Design review of a minibinder against bacterial 4-oxalocrotonate tautomerase

The target is bacterial 4-oxalocrotonate tautomerase: MPHLQFDINRKASSEDKIFFNEKIKALFSEVMGTGKDHISVSIREHDTYNLFIGRVEDNKEGVALVNADIREGRELIQRRSLALGFMGIIYDIWGIPHQNIYVTFTEHKGEDFHLHERYLASWQDGEDPLSD

The starting binder is: SLSPDEKRFFRLLGKLGQEKLTDEDYEEHMALIKKLYPNKKFADSYMAQVRQIFEGYKAAKAAQ

The two are predicted to dock like this:
């Protein structure tokens, strides 16, 4: 049950953001080996001068910050691959160059995720049960 | 919706992240980056990062 948060200082059409959500869910499902039903995407669009990355001197180039709240137990190389995918899709939708995109991962124990039914007792199909 | 190239591209990112990318898959991945990202500066940066990940885990497995 990941919560994927995208902060971007550019605007896109509603149609483009719907496509963004579809692509992000497909990417996450492929890289992390999970179904799409519990992948949550938050898109927060900012005015040009409401979001900054310290080394980006011209904010008109665009900046993006990503925080991926994910369940622990996967490998670093999966997070590396996922970050590349995020950067590509952000570039496709908002045209933000690679060097202006920062990605941070926050790992949580599975028991810290809560749904209507309760907190998660296990991953969905495709989880590695030996990662506990 | 997702094109066939985009579906394959995400599949290759999945293989990269799962350490299942073959040398043949790697060459296909590089070709798809160039096709999907025609801006040379962006594509070159992307390819360099994929290469670093791929070579890194292959070197680690060889040294086991």
């Amino acid at each position: 049950m990941p919560h994927l948060q995208f902060d971007i200082n550019r605007k896109a059409s509603s149609e483009d953001k719907i496509f963004f959500n579809e692509k992000i869910k497909a990417l996450f499902s492929e890289v992390m080996g999970t179904g799409k039903d519990h992948i949550s995407v938050s898109i927060r669009e900012h005015d040009t001068y409401n979001l900054f990355i310290g080394r980006v001197e011209d904010n008109k180039e665009g900046v993006a910050l990503v925080n991926a709240d994910i369940r622990e137990g996967r490998e670093l190389i999966q997070r590396r691959s996922l970050a590349l995918g995020f950067m590509g899709i952000i570039y496709d939708i908002w045209g933000i160059p690679h060097q202006n995109i920062y990605v941070t991962f926050t790992e949580h124990k599975g028991e810290d995720f809560h749904l209507h039914e309760r907190y998660l007792a296990s991953w969905q199909d495709g989880e590695d049960p030996l990662s506990d | 919706s997702l094109s066939p190239d985009e579906k394959r591209f995400f599949r290759l990112l999945g293989k990269l992240g799962q350490e299942k990318l073959t040398d043949e898959d790697y060459e296909e991945h590089m070709a798809l980056i160039k096709k999907l990202y025609p801006n040379k500066k962006f594509a070159d940066s992307y390819m360099a990062q994929v290469r670093q990940i791929f070579e890194g885990y292959k070197a680690a497995k060889a040294a086991q």

All structures and outcomes here come from computed predictions, and none reflects a measured affinity.

Round 1 changes Arg11 to Gln in the starting binder, which serves as the template, meaning the best design so far. Arg11, in helix 1, forms a salt bridge with the target's Glu30. Should this replacement be adopted, the target is predicted to be held about equally tightly. Gln11 only grazes Glu30, which suggests that the salt bridge contributes little. The template keeps Arg11.

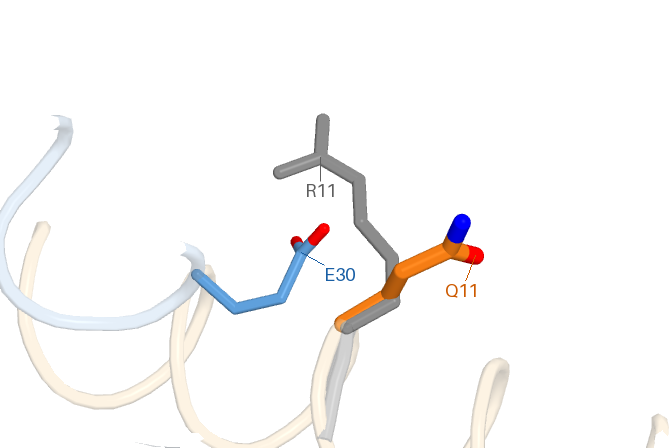
Arg11 to Gln beside target Glu30, with the old side chain in gray, the new one in orange and the target in blue. Dashes in these pictures mark polar contacts in a single prediction; only those that persist from model to model count as bonds in the text.

Round 2 changes three loop residues: Leu2 to Glu, Glu19 to Leu and Tyr37 to His. Leu2 rests on target Lys23 and Glu19 on target Ile77, while Tyr37 lies against target Gly88, Tyr91 and Asp92, hydrogen bonding to Asp92 and the Gly88 backbone. According to the prediction, these replacements make the binder far worse at holding the target. No reliable binding arrangement emerges, so contacts cannot show which is responsible.

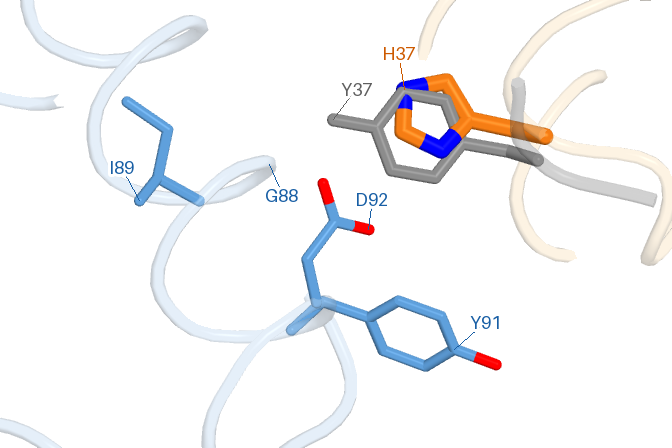
Tyr37 to His, with target Gly88, Tyr91 and Asp92.

Round 3 tries Leu13 to Val in helix 1, with Tyr46 to Glu and Gln49 to Arg in helix 3. Leu13 touches target Leu27, and its backbone bonds to target Ser81. The other two meet target Leu84, and Tyr46 also bonds to its backbone and touches target His98. With these replacements, predicted affinity falls steeply. The binder's placement becomes uncertain, though new charges beside the nonpolar Leu84 are a plausible cost.

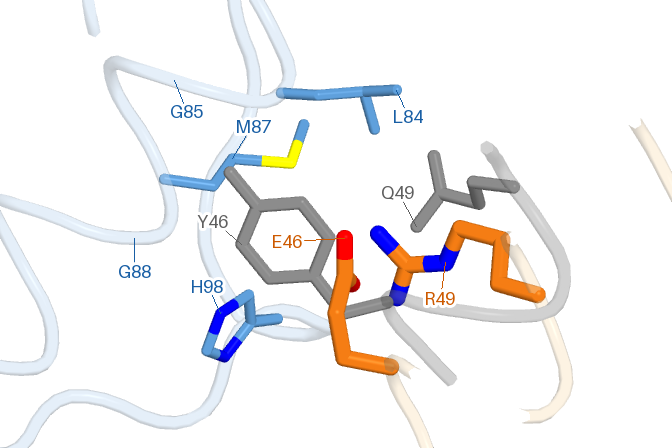
Gln49 to Arg and Tyr46 to Glu, with target Leu84 and His98.

Round 4 combines Arg11 to His, Tyr37 to Met and Val50 to Leu. Arg11 pairs with target Glu30, Tyr37 covers target Gly88, Tyr91 and Asp92, and Val50 in helix 3 just reaches target Leu84. Should this set be adopted, the target is expected to be held much more weakly. The modelled complex is too uncertain to interpret, although methionine cannot supply tyrosine's ring or hydroxyl.

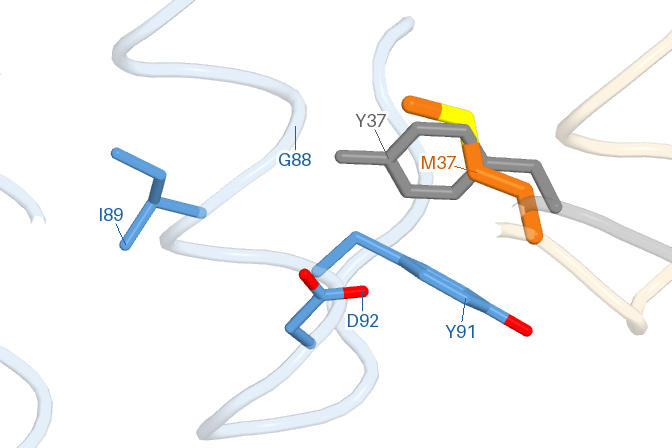
Tyr37 to Met, with target Gly88, Tyr91 and Asp92.

Round 5 changes Leu2 to Ile, Glu19 to Gly and Tyr46 to Phe. The old residues touch the target at Lys23, at Ile77, and at Leu84 and His98, respectively. The prediction is that this makes the binder better at holding the target, and all three enter the template. Ile2 now reaches target Glu22 as well, Gly19 makes no steady contact, and binder Gly17 gains a backbone-to-backbone hydrogen bond with target Gln78. Phe46 loses the bond to Leu84, and the Arg11 salt bridge lapses. A flexible glycine may let the end of helix 1 settle against the target, but no replacement is tested alone here.

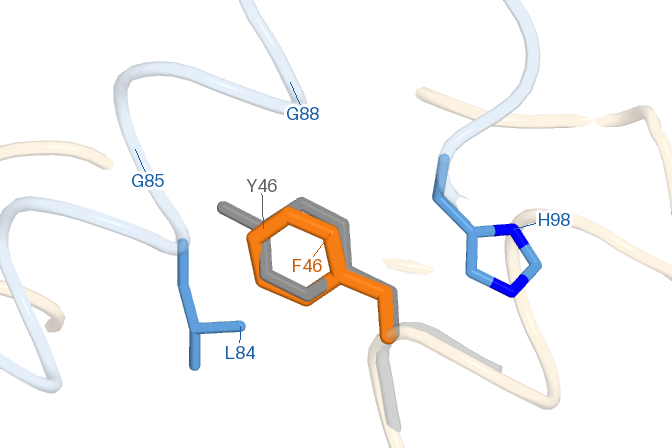
Tyr46 to Phe, with target Leu84 and His98.

Round 6 tries Ser1 to Val, Tyr37 to Arg and Val50 to Trp. Ser1 brushes target Phe19 and Glu22, Tyr37 sits on target Gly88, Tyr91 and Asp92, and Val50 skims target Leu84. With these changes, computed affinity drops sharply. Arg37 forms a salt bridge with Asp92 and Trp50 presses on Leu84, but the backbone bonds from binder Leu13 and Gly17 disappear. The larger side chains may shift the binder enough to unseat that part of helix 1.

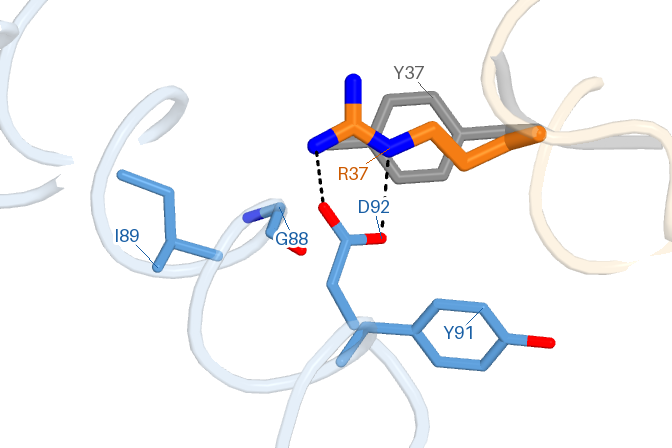
Tyr37 to Arg, with target Gly88, Tyr91 and Asp92.

Round 7 changes Arg11 to Ala, Gly14 to Ala and His29 to Gln. In helix 1, Arg11 lightly touches target Glu30, and Gly14 brushes target Glu30 and Val31. His29, in helix 2, has no steady target contact. Should these be adopted, the target is predicted to be held more tightly, and the template takes all three. Ala14 nestles against Glu30 and Val31, while Ala11 and Gln29 add no contact. Binder Gln49 gains a hydrogen bond to target His98, and binder Gln18 loses one to Glu30. Alanine at 14 plausibly fills a small gap and steadies the helix, though its share of the gain is unknown.

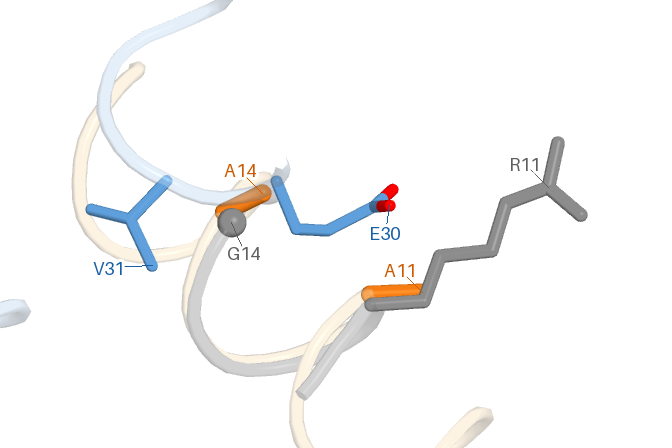
Gly14 to Ala and Arg11 to Ala, with target Glu30 and Val31.

Round 8 combines Ser1 to Ile, Leu16 to Phe and Ser45 to Thr. Ser1 grazes target Phe19, Leu16 in helix 1 grazes target Ile77 and Ser81, and Ser45 in helix 3 hydrogen bonds to target His98. According to the prediction, the binder becomes much worse at holding the target. Phe16 reaches target Leu84, Thr45 touches His98 without bonding, and Gly17 loses its link to target Gln78. The lost hydrogen bonds may outweigh the added packing.

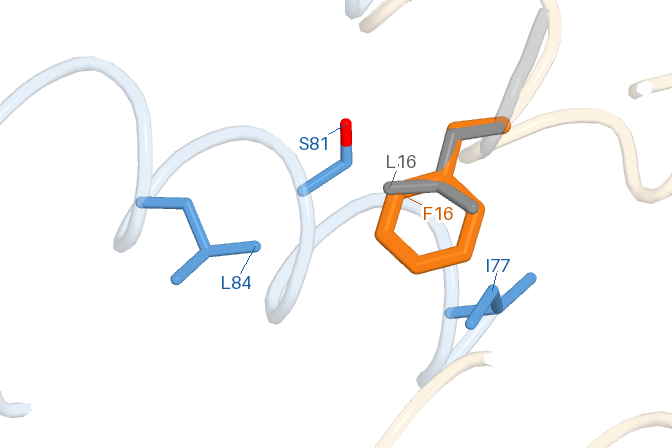
Leu16 to Phe, with target Ile77, Ser81 and Leu84.

Round 9 tries Ile2 to Glu, Glu6 to Lys and Gln49 to Arg. Ile2 touches target Lys23, with which Glu6 in helix 1 forms a salt bridge while lying near the like-charged target Asp92. Gln49 contacts target Leu84 and bonds to target His98. With this set, modelled affinity falls. Glu2 pairs with Lys23 and Lys6 with Asp92, but Arg49 loses His98, and binder Phe10 leaves target Ala26, Leu27 and Glu30. Matching the charges apparently fails to repay the disturbed packing.

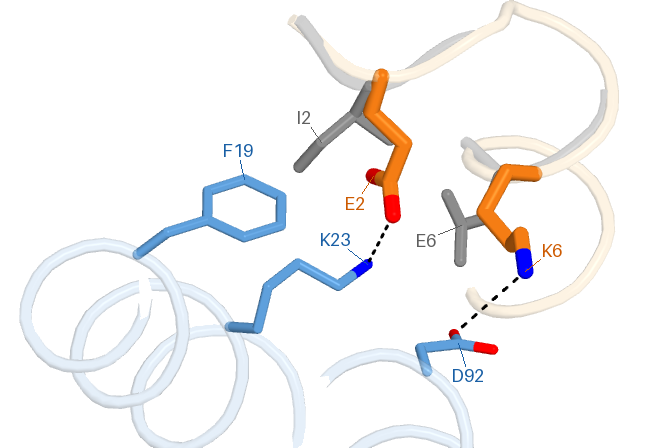
Ile2 to Glu and Glu6 to Lys, with target Phe19, Lys23 and Asp92, and the old binder laid onto the new pose.

Round 10 changes only Leu13 to Met. The backbone of Leu13 hydrogen bonds to target Ser81. Should methionine be adopted, the target is expected to be held far more weakly. Met13 keeps the bond and adds contact with target Ser81 and Leu84, so the contacts do not explain the loss. Leucine's shorter, branched shape may simply fit better.

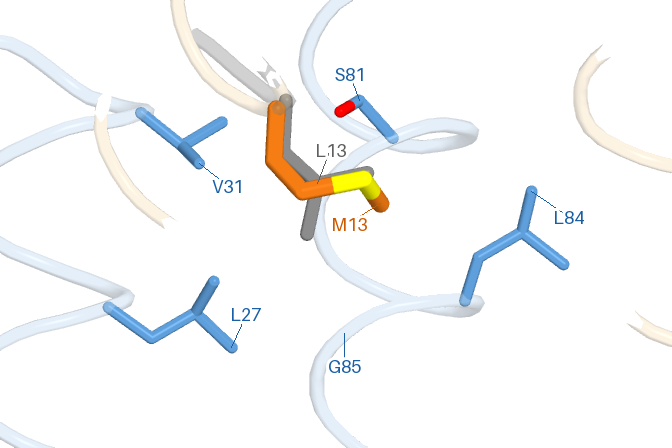
Leu13 to Met, with target Leu27, Ser81 and Leu84.

Round 11 combines Ala14 to Ile, Gly17 to Gln and Phe42 to Val. Ala14 meets target Glu30 and Val31, Gly17 bonds to target Gln78, and Phe42 in helix 3 lies against target Gly88, Tyr91 and His98. The prediction makes this binder far worse at holding the target. It has no dependable docked position. Crowding at 14 and 17 and loss of the ring at 42 are all possible causes.

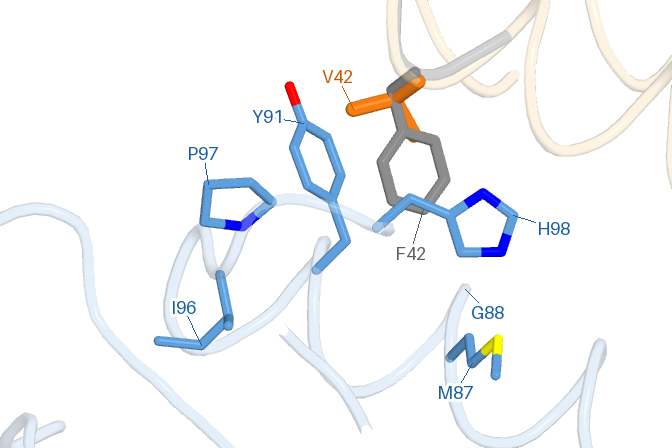
Phe42 to Val laid onto the template's pose, with target Gly88, Tyr91 and His98.

Round 12 tries Gly19 to Ser, Lys41 to Phe and Phe42 to Met. Gly19 skims target Ile77, Lys41 in helix 3 skims target Gln99, and Phe42 covers target Gly88, Tyr91 and His98. With these replacements, predicted affinity falls a long way. Ser19 still only skims Ile77, Phe41 leans on Gln99, and Met42 trades Gly88 for target Pro97. A flexible chain may be a poor substitute for the flat ring at 42, though the contacts alone show little damage.

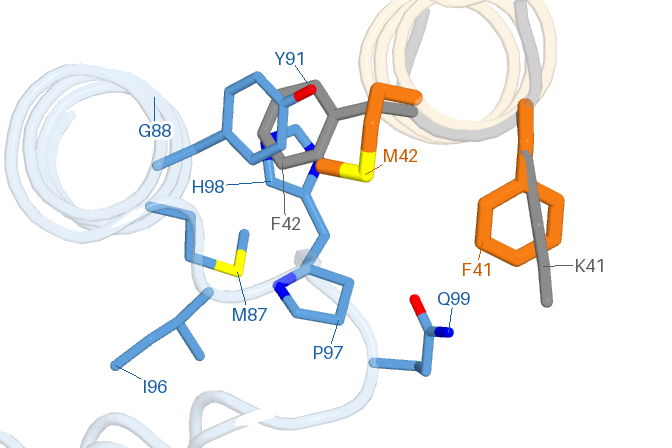
Phe42 to Met and Lys41 to Phe, with target Tyr91, Pro97, His98 and Gln99.

Round 13 changes Ala14 to Arg, Phe42 to Asn and Gln49 to Ala. Ala14 rests on target Glu30 and Val31, Phe42 on target Gly88, Tyr91 and His98, and Gln49 on target Leu84 and His98. Should these be adopted, a much weaker hold on the target is predicted. Arg14 adds a bond to the Glu30 backbone, but Asn42 retains only Tyr91 and Ala49 only Leu84. Uncovering His98 is a likely cost.

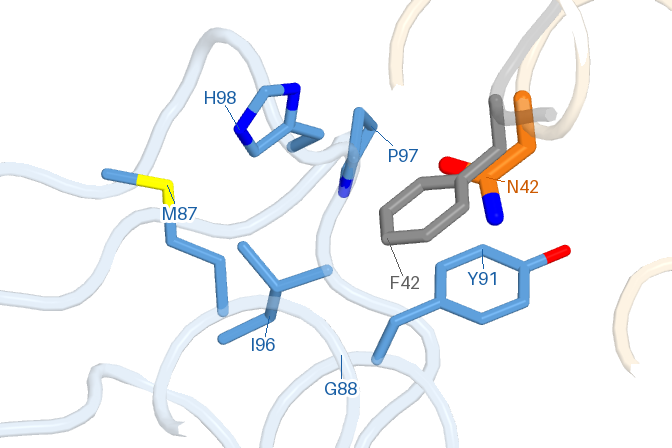
Phe42 to Asn, with target Gly88, Tyr91 and His98.

Round 14 changes Phe46 to Tyr, the starting residue. Phe46 lies against target Leu84 and His98. According to the prediction, this makes the binder better at holding the target, and Tyr46 joins the template. The ring keeps both contacts and the hydrogen bond to the Leu84 backbone returns, although binder Phe42 loses touch with target Gly88. The hydroxyl probably accounts for the gain, which suggests that round 5 succeeds despite removing it.

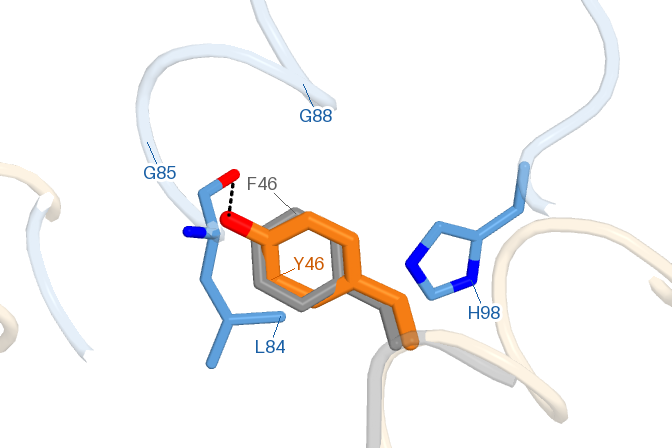
Phe46 to Tyr, with target Leu84 and His98.

Round 15 combines Phe10 to Tyr, Phe42 to His and Ser45 to Phe. Phe10 in helix 1 sits among target Ala26, Leu27, Glu30 and Ile89, Phe42 touches target Tyr91 and His98, and Ser45 bonds to His98. With this combination, computed affinity drops greatly. Tyr10 keeps the same neighbors, but His42 shifts toward target Pro97 and Phe45 toward target Gln99. Both lose His98, as does binder Gln49, so the trouble probably lies there.

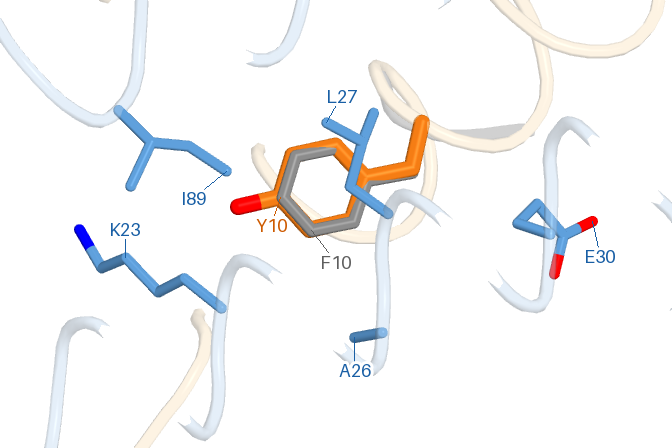
Phe10 to Tyr, with target Ala26, Leu27, Glu30 and Ile89.

Round 16 tests Tyr37 to Arg alone. In the current template, Tyr37 rests on target Gly88 and Tyr91. Should arginine be adopted, the target is expected to be held far more weakly. The binder can no longer be placed reliably, suggesting that a positive charge near target Asp92 cannot replace the ring's packing.

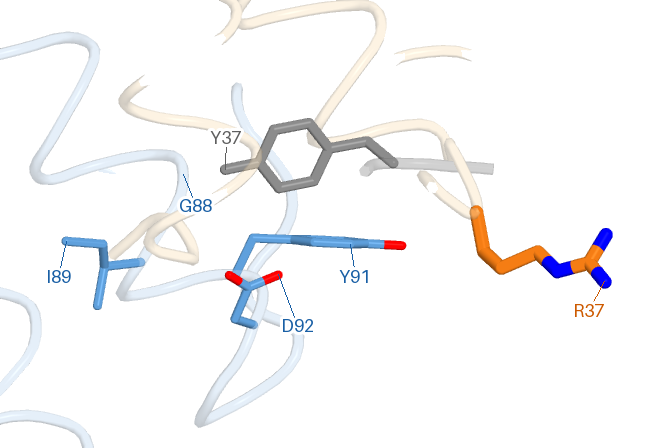
Tyr37 to Arg laid onto the template's pose, with target Gly88, Tyr91 and Asp92.

Round 17 tries Phe10 to Leu, Leu13 to Val and Gln49 to Leu. Phe10 occupies the patch around target Leu27 and Ile89, the Leu13 backbone bonds to target Ser81, and Gln49 bonds to target His98. The prediction leaves this binder much worse at holding the target. No trustworthy contacts are available, but smaller side chains may underfill the face of helix 1, and a leucine side chain at 49 cannot hydrogen bond.

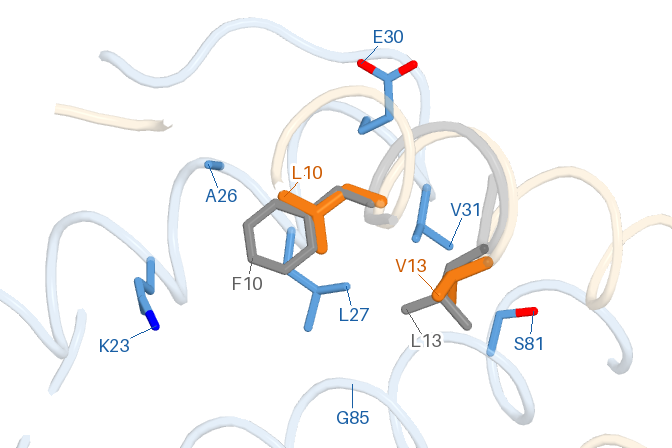
Phe10 to Leu and Leu13 to Val, with target Ala26, Leu27 and Ser81.

Round 18 changes Tyr37 to Glu, replacing the ring that lies on target Gly88 and Tyr91. With glutamate, predicted affinity falls sharply. Glu37 loses that packing and sits near target Asp92, while binder Ser45 and Gln49 lose contacts with target His98. Repulsion between the acids probably compounds the loss of the ring.

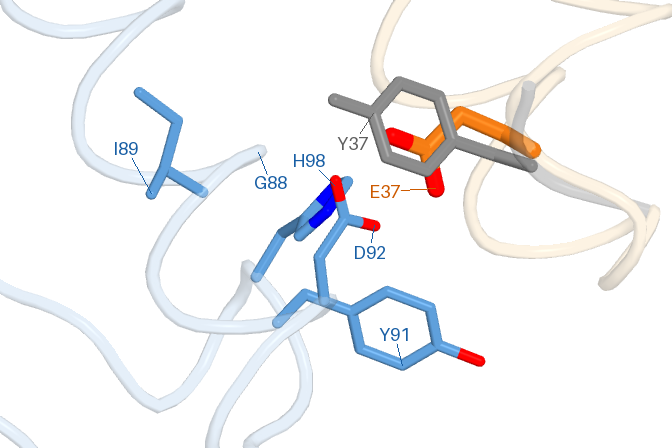
Tyr37 to Glu, with target Gly88, Tyr91, Asp92 and His98.

Round 19 combines Leu13 to His, Asn39 to Trp and Gln49 to Met. Leu13 bonds through its backbone to target Ser81, Asn39 in a loop brushes target Tyr91, and Gln49 meets target Leu84 and His98. Should these be adopted, the target is predicted to be held much more weakly. The complex is too uncertain to reveal a cause, though a polar ring at 13 and loss of the amide at 49 are candidates.

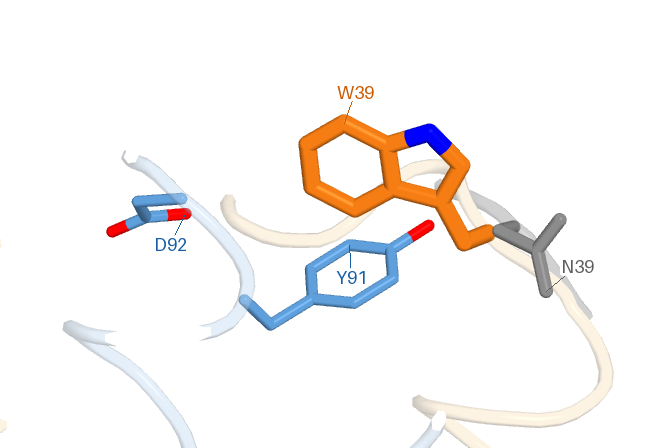
Asn39 to Trp laid onto the template's pose, with target Tyr91 and Asp92.

The best design is the template from round 14, which has a confidently modelled interface and is predicted to bind far better than the start. It carries Leu2 to Ile, Arg11 to Ala, Gly14 to Ala, Glu19 to Gly and His29 to Gln.

Its sequence is: SISPDEKRFFALLAKLGQGKLTDEDYEEQMALIKKLYPNKKFADSYMAQVRQIFEGYKAAKAAQ

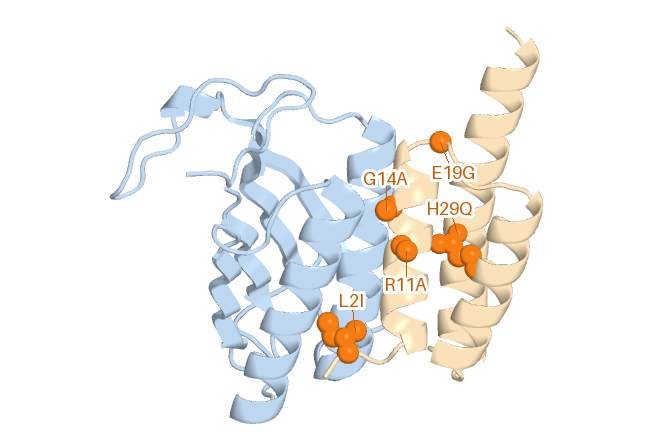
The final complex, with the target in pale blue, the binder in pale orange and side chains that differ from the start as orange spheres.

Against this target, the predictions favor aromatic packing supported by well-placed hydrogen bonds. Single replacements give the clearest evidence: binder position 37 prefers tyrosine to arginine or glutamate over target Gly88 and Tyr91, position 46 prefers a tyrosine that can bond to the target's Leu84 backbone, and position 13 prefers leucine to methionine.

Combined replacements suggest keeping binder Phe42, the small hydroxyl of Ser45 and the amide of Gln49 around target His98, and Phe10 against target Leu27 and Ile89. They also favor small residues in and just after helix 1, with Ala14 against target Glu30, Gly17 bonded to target Gln78, and Gly19 in the loop. Binder Ile53 and Tyr57 cover target Ile77, but neither is varied.

The predictions give little reason to chase salt bridges, since the one from binder Arg11 is dispensable and new ones appear only in poorer designs. They argue against a charge at binder position 37, against uncovering target His98, and against added bulk that comes at the expense of helix 1's backbone hydrogen bonds to the target.